# A helical minibinder against a bacterial antibiotic biosynthesis monooxygenase

The starting design was a 76-residue minibinder that lay with its second and third helices against a bacterial antibiotic biosynthesis monooxygenase. All structures and binding outcomes here were computed, not measured.

Target: MTFWSMLTTKVDADAAASTIDVFVKRRCIEESAETIPGFRHGQLLQSTEDPGVLCVLCSWDDKASYQQWLDSPLRAAQFPDLQGINASDLVTGMFETVHDVAKP

Starting binder: SREERRLIAALKRLERAARRLARKHRSKKFRELAKWIRFYRREFERGELSIAGTRAVLEVLREFFEKLKEEQRRAE

Predicted structure:
Amino acid sequence: MTFWSMLTTKVDADAAASTIDVFVKRRCIEESAETIPGFRHGQLLQSTEDPGVLCVLCSWDDKASYQQWLDSPLRAAQFPDLQGINASDLVTGMFETVHDVAKP
Amino acid sequence: SREERRLIAALKRLERAARRLARKHRSKKFRELAKWIRFYRREFERGELSIAGTRAVLEVLREFFEKLKEEQRRAE
């Protein structure tokens, strides 16, 4: 049973490229992958309709694995290195896979 | 619990202080910090952060708050 986390925010469209660069260079997703055994996959997504809309989409073995990341001091330490990004309020989502189809 | 209430109160006080300084100095950095404090406080209120995790986050937020105050003071 796959658990999913989704974190969405919006920045000014002209700041999207620099925001992506800061996030990627800070290795925010890589750090969770390296430290949480139940991490599966993670992506930073950019909306094709509004380039200022960014989304971190990750999958985990279970909710407890995501909980380990939420509680990690390493996660807490990321925020100061992301300062200067003029982002809107973060919107979180959590999901479980209830139907799964893979192309053969 | 008493510890949960103390942590929520501490996060609320820090958020208010950051918002006040954001307005006083017209500071995007303090505004963003206030948004992050609120985000973590809500995670704790929803049961998503543990007490230990929230203590760790609070210390990081406090350290950064003091860093921003020092940067603001030097800019004045």

Binder residues Leu33 and Trp36 in helix 2, and Val60, Leu61 and Phe64 in helix 3, gathered around the target's Phe79. Nearby, the binder's Phe39 covered a hydrophobic patch and its Glu43 formed a salt bridge with target Arg75. In the connecting loop, Glu48 and Ser50 hydrogen-bonded to target Gln67 and Asp71, respectively. Each round changed the reference, meaning the best binder so far, and was compared with it.

## Helix 2 beside the target's Arg75

Round 1 combined Phe39Leu and Tyr40Glu in helix 2, and the modelled interaction became much weaker. Phe39 had rested on target Leu7, Leu90 and Thr92, whereas the smaller leucine only grazed Leu90. Glu40 made a salt bridge with target Arg75, which tyrosine had merely brushed, but that apparently could not repay the lost packing.

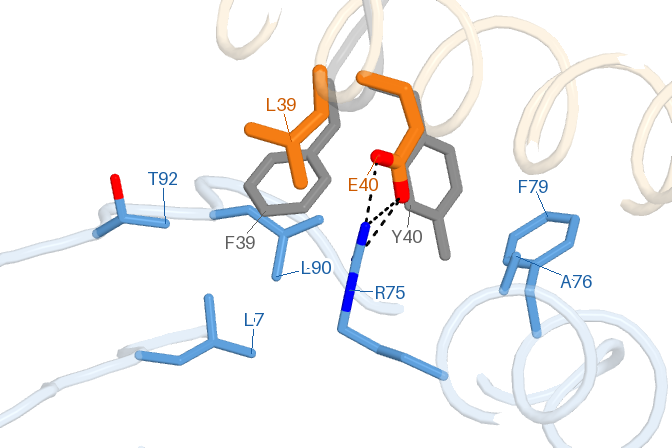
Phe39Leu and Tyr40Glu near target Arg75, Leu90 and Thr92, with old side chains gray, new ones orange and target residues blue. In every panel, a dashed line is a polar contact in that particular model; the text counts only contacts that most of the models share.

Round 2, Tyr40Gln with Glu43Thr, ranked lower. Gln40 hydrogen-bonded to target Arg75 and leaned on Phe79, but the short, neutral Thr43 lost the salt bridge and found no other partner, a likely cost. The starting design remained the reference.

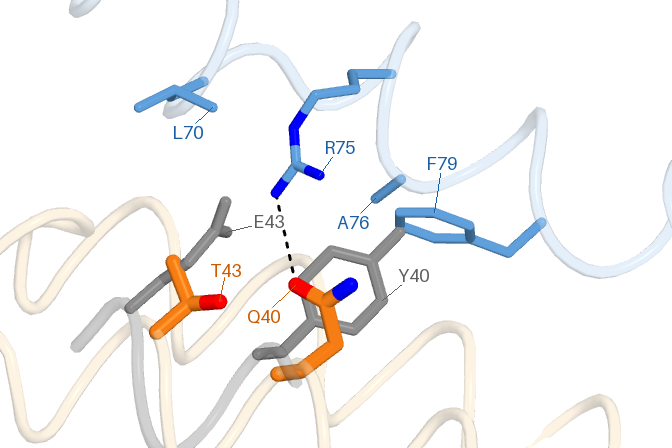
Tyr40Gln and Glu43Thr beside target Arg75 and Phe79.

## The connecting loop and the flanking helices

Round 3 introduced Glu48Met in the loop and Phe64Tyr in helix 3, and the modelled interaction grew stronger. Met48 kept the backbone hydrogen bond to target Gln67 and spread its greasy side chain beyond Met94 to Leu70 and Thr92. Tyr64 stayed against target Phe79 and Pro80 but left Gln83, while binder Arg46 gained a hydrogen bond to the target's Thr92 backbone. Either change could have been responsible, and both entered the reference.

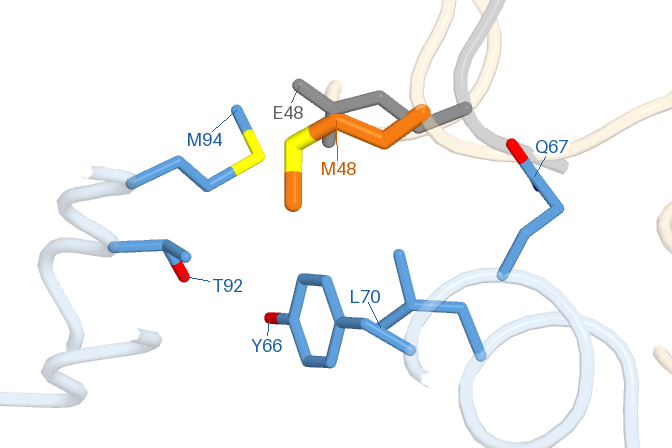
Glu48Met among target Gln67, Leu70, Thr92 and Met94.

Round 4 tried Tyr40Met, Arg46Met, Met48Val and Tyr64Phe, and ranked far lower. Met46, in helix 2, could not reproduce arginine's hydrogen bond, and the shorter Val48 retained target Leu70 but lost Thr92 and Met94. Although Met40 reached target Phe79, binder residues 33, 61 and 64 all left that ring, so the damage may have been spread widely.

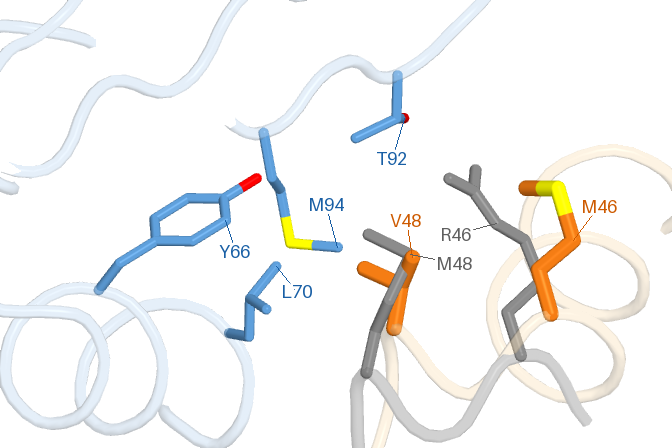
Met48Val and Arg46Met near target Leu70, Thr92 and Met94.

With Arg46Val and Tyr64Ile in round 5, the predicted interaction weakened. Valine gave up the hydrogen bond to target Thr92, and isoleucine reached Pro80 but no longer Phe79. Binder Leu33 and Leu61 also came off Phe79, and fresh contacts from helix 2 did not appear to compensate.

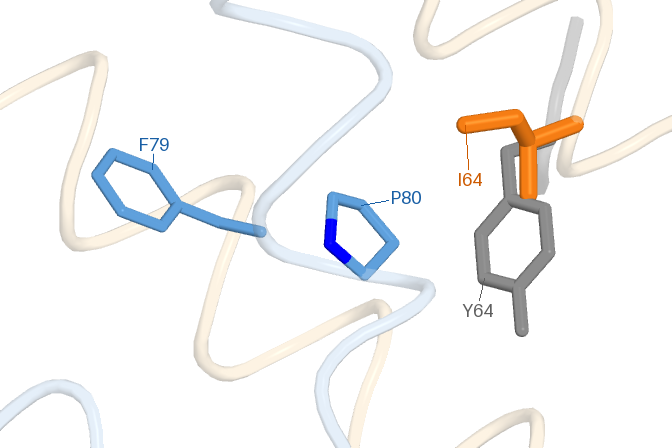
Tyr64Ile beside target Phe79 and Pro80.

Round 6 paired Phe39Val with Tyr64Leu and fell far below the reference. Val39 touched target Ala87 in place of Leu90, and Leu64 kept only Pro80. Binder Trp36 lost Leu90 too, suggesting that smaller aliphatic groups left the hydrophobic surface poorly covered.

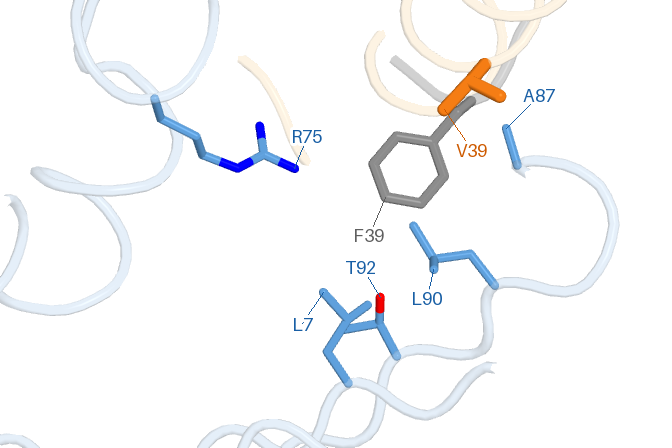
Phe39Val near target Ala87, Leu90 and Thr92.

Phe39Met, Arg46Val, Met48Arg and Tyr64Phe made up round 7, whose modelled interaction was much weaker. Met39 shifted from target Leu90 to Phe79, Val46 lost the bond to Thr92, and Phe64 traded Phe79 for Gln83. Arg48 held target Gln67 and Met94 but released Leu70 and Thr92. Binder Trp36 also left Leu90, so no single loss could be blamed.

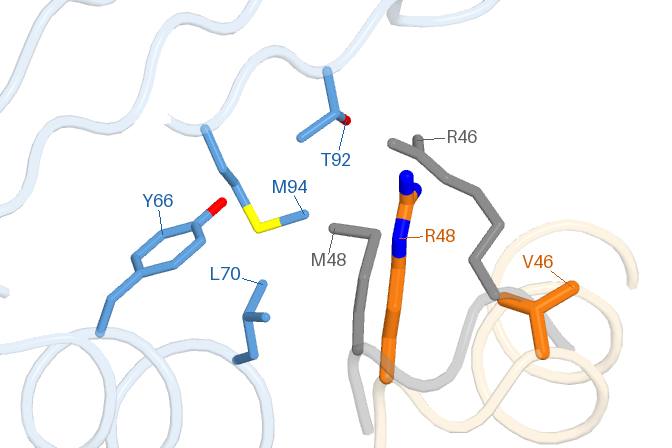
Met48Arg and Arg46Val near target Leu70, Thr92 and Met94.

In round 8, Leu33Glu and Phe39Val, both in helix 2, ranked far lower. The new residues kept their predecessors' target partners, Phe79 and Leu90 respectively, so the contacts alone explained little. Plausibly, a carboxylate sat badly against the aromatic ring, or valine buried too little surface.

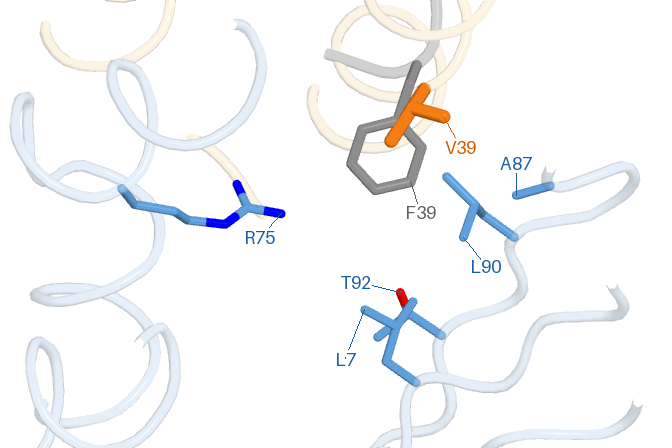
Phe39Val with target Leu7, Leu90 and Thr92.

Round 9 brought Lys28Arg, Glu43Ser, Met48Asp and Glu76Gln, and predicted binding weakened sharply. Binder positions 28, in helix 2, and 76, at the C-terminus, had no lasting hold on the target before or after. The likelier costs were Ser43 abandoning target Arg75, Asp48 losing Leu70 and Thr92, and the vanished hydrogen bond from binder Arg46.

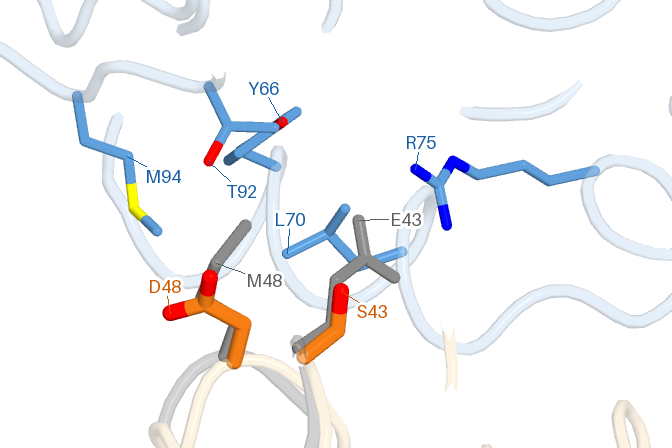
Met48Asp and Glu43Ser near target Leu70, Arg75 and Met94.

Round 10 made Met48Glu in the loop and Ala56Lys in helix 3, and the design ranked higher. Ala56 had only skimmed target Asp71 and Pro73, whereas lysine lay against Pro73, presumably using its long hydrocarbon stem. Glu48 returned to its original contacts, and binder Phe39 regained target Thr92 as Arg46 let go of it. Methionine's extra packing was therefore dispensable here. The new reference differed from the start only by Lys56 and Tyr64.

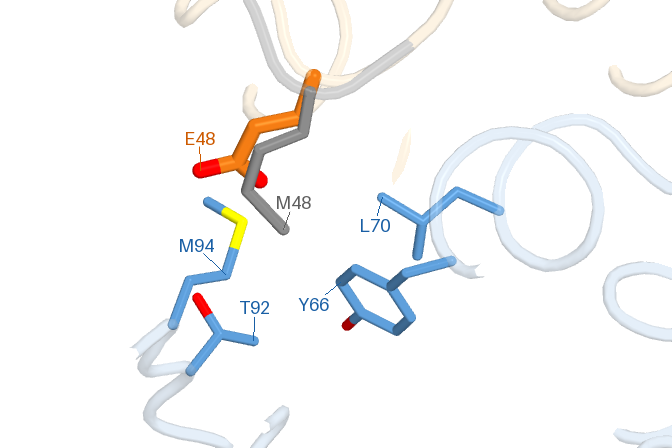
Met48Glu beside target Leu70, Thr92 and Met94.

## The helical face around the target's Phe79

Round 11 combined Phe39Met and Glu43Gly in helix 2 with Val57Ala and Leu61Phe in helix 3, and ranked far lower. The original residues had engaged target Leu90 and Thr92, Arg75, Ala76 and Phe79, in that order. The variant could not be placed reliably, leaving its contacts unknown, though glycine may also have destabilized the helix.

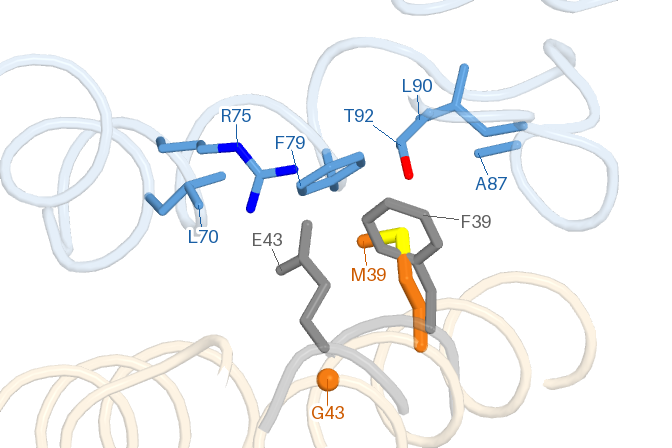
Phe39Met and Glu43Gly with target Arg75, Leu90 and Thr92.

For round 12, Lys35Ser, Trp36Leu, Glu43Trp and Val60Phe, the modelled interaction was again much weaker, and the binding geometry was uncertain. Lys35, in helix 2, had been peripheral, but Trp36 had spanned target Phe79, Ala87 and Leu90, and Glu43 had paired with Arg75. Val60 had fitted against target Pro73, Ala76 and Ala77, where a phenyl ring may have been too bulky.

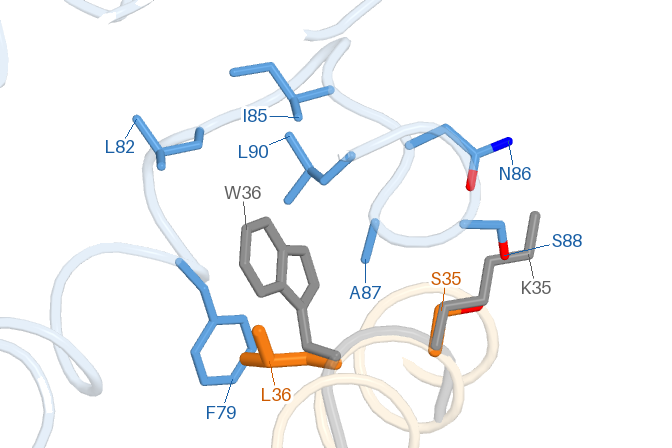
Trp36Leu and Lys35Ser, laid onto the earlier design's pose, near target Phe79, Ala87 and Leu90.

Tyr40Phe and Glu43Gln, tested in round 13, ranked lower. Without its hydroxyl, residue 40 added target Phe79 to its contacts with Arg75 and Ala76. Gln43 replaced the salt bridge to Arg75 with a hydrogen bond, and in this setting the lost charge pairing may have outweighed the added packing.

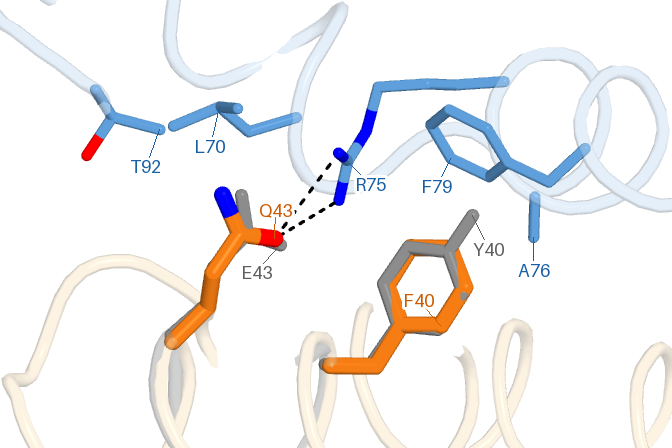
Tyr40Phe and Glu43Gln beside target Arg75, Ala76 and Phe79.

Round 14 tested His25Tyr and Trp36Ile, and the predicted interaction weakened. Position 25, in helix 1, stayed clear of the target. Isoleucine kept target Phe79 but lost the indole's reach to Ala87 and Leu90, and binder Leu61 slipped off Phe79. New hydrogen bonds from binder Tyr40 and Tyr64, to target Arg75 and Gln83, seemingly fell short of replacing that packing.

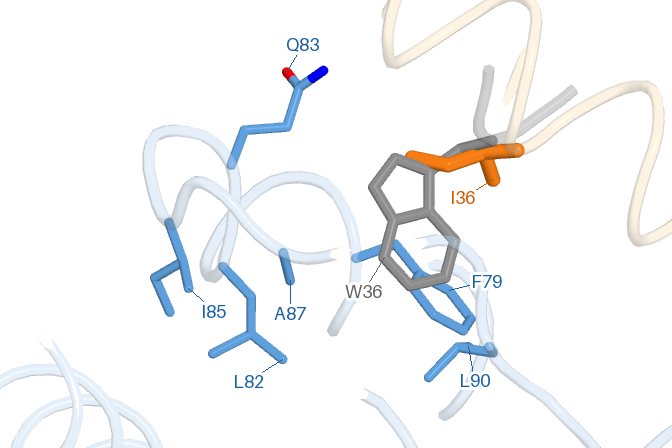
Trp36Ile near target Phe79, Ala87 and Leu90.

In round 15, Tyr40Phe with Glu43Ser ranked far lower. Phe40 lay on target Ala76 and Phe79, but neither it nor Ser43 held Arg75, and binder Leu33 and Leu61 left Phe79. Only residue 43 distinguished this design from round 13, so glutamine served better than serine, probably because it was long enough to reach the arginine.

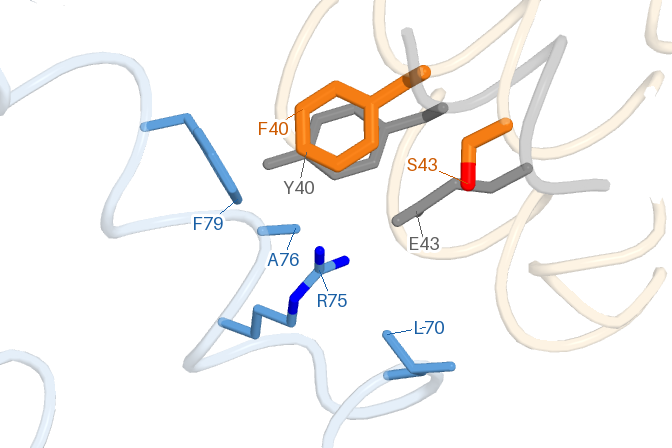
Tyr40Phe and Glu43Ser beside target Arg75, Ala76 and Phe79.

Round 16 carried Leu33Pro, Trp36Phe, Lys56Arg and Tyr64Phe, and the modelled interaction weakened greatly. Pro33 moved from target Phe79 to Gln83, Phe36 exchanged Ala87 for Gln83, and Phe64 also picked up Gln83. Arg56 added a hydrogen bond to the target's Asp71 backbone, while binder Val60 shifted off Pro73 and Ala77. These rearrangements did not clearly explain the drop, but proline, lacking a backbone NH, may have distorted helix 2.

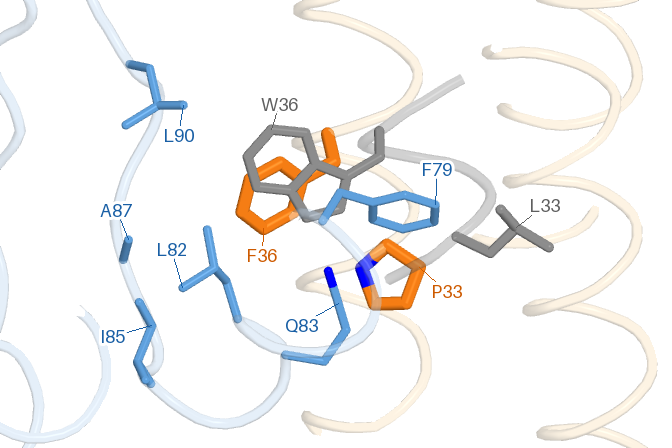
Trp36Phe and Leu33Pro near target Phe79, Gln83 and Leu90.

Round 17 joined Glu32Arg, Trp36Ile, Tyr40Phe and Glu43Gln in helix 2, and the modelled interaction became stronger. Glu32 had lacked a stable partner, but arginine hydrogen-bonded to the backbone of target Phe79, Pro80 and Leu82. There a helix gives way to a loop, and exposed carbonyls suit a positively charged donor. Ile36, now off Ala87 and Leu90, joined binder Phe39 and Phe40 around target Phe79 as Leu33, Leu61 and Tyr64 withdrew from it. Gln43 hydrogen-bonded to target Arg75 in place of the salt bridge.

The changes at 36, 40 and 43 had appeared in lower-ranking designs in rounds 13 and 14, which points to Arg32. It was never tested alone, however, and the changes may have worked together. All four were kept.

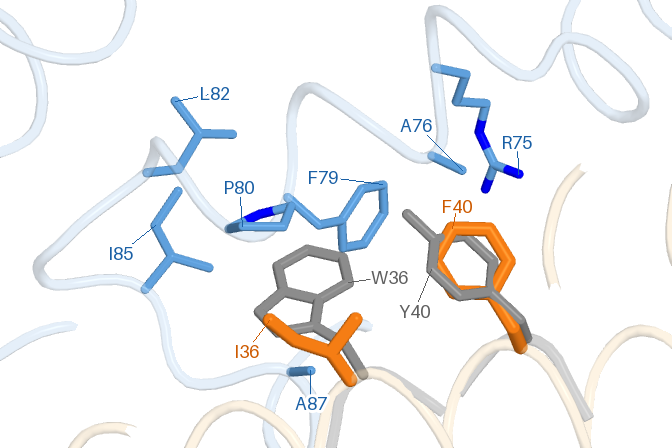
Trp36Ile and Tyr40Phe around target Arg75, Ala76 and Phe79.

## The whole interface

The round 17 design was the best overall, ranking far above the start with a confidently predicted interface. It carried Glu32Arg, Trp36Ile, Tyr40Phe, Glu43Gln, Ala56Lys and Phe64Tyr.

Final binder: SREERRLIAALKRLERAARRLARKHRSKKFRRLAKIIRFFRRQFERGELSIAGTRKVLEVLREYFEKLKEEQRRAE

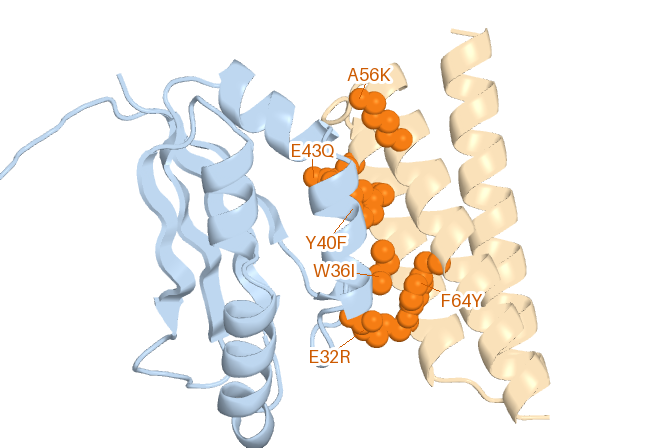
The final complex, with the target pale blue, the binder pale orange and side chains that differ from the start as orange spheres.

The predictions favored hydrophobic cover for the target's Phe79, finally supplied by binder Ile36, Phe39 and Phe40, with Phe39 also reaching target Leu90 and Thr92. Around it, they favored arginine at binder position 32 for the target's backbone carbonyls, and a long polar residue at 43, glutamate or glutamine according to context, for target Arg75.

Along helix 3, the preferred binder set Lys56 against target Pro73, compact valines at 57 and 60 against Ala76, and Tyr64 against Pro80. Its loop kept Leu49 on target Leu70, Ser50 bonded to Asp71, and a backbone bond from residue 48 to Gln67 that survived every side chain tried there.

Although changes were always tested in groups, the predictions argued against replacing the binder's Phe39 or Tyr64, shortening residue 43, putting glutamate or proline at 33, and crowding helix 3 with phenylalanine at 60 or 61.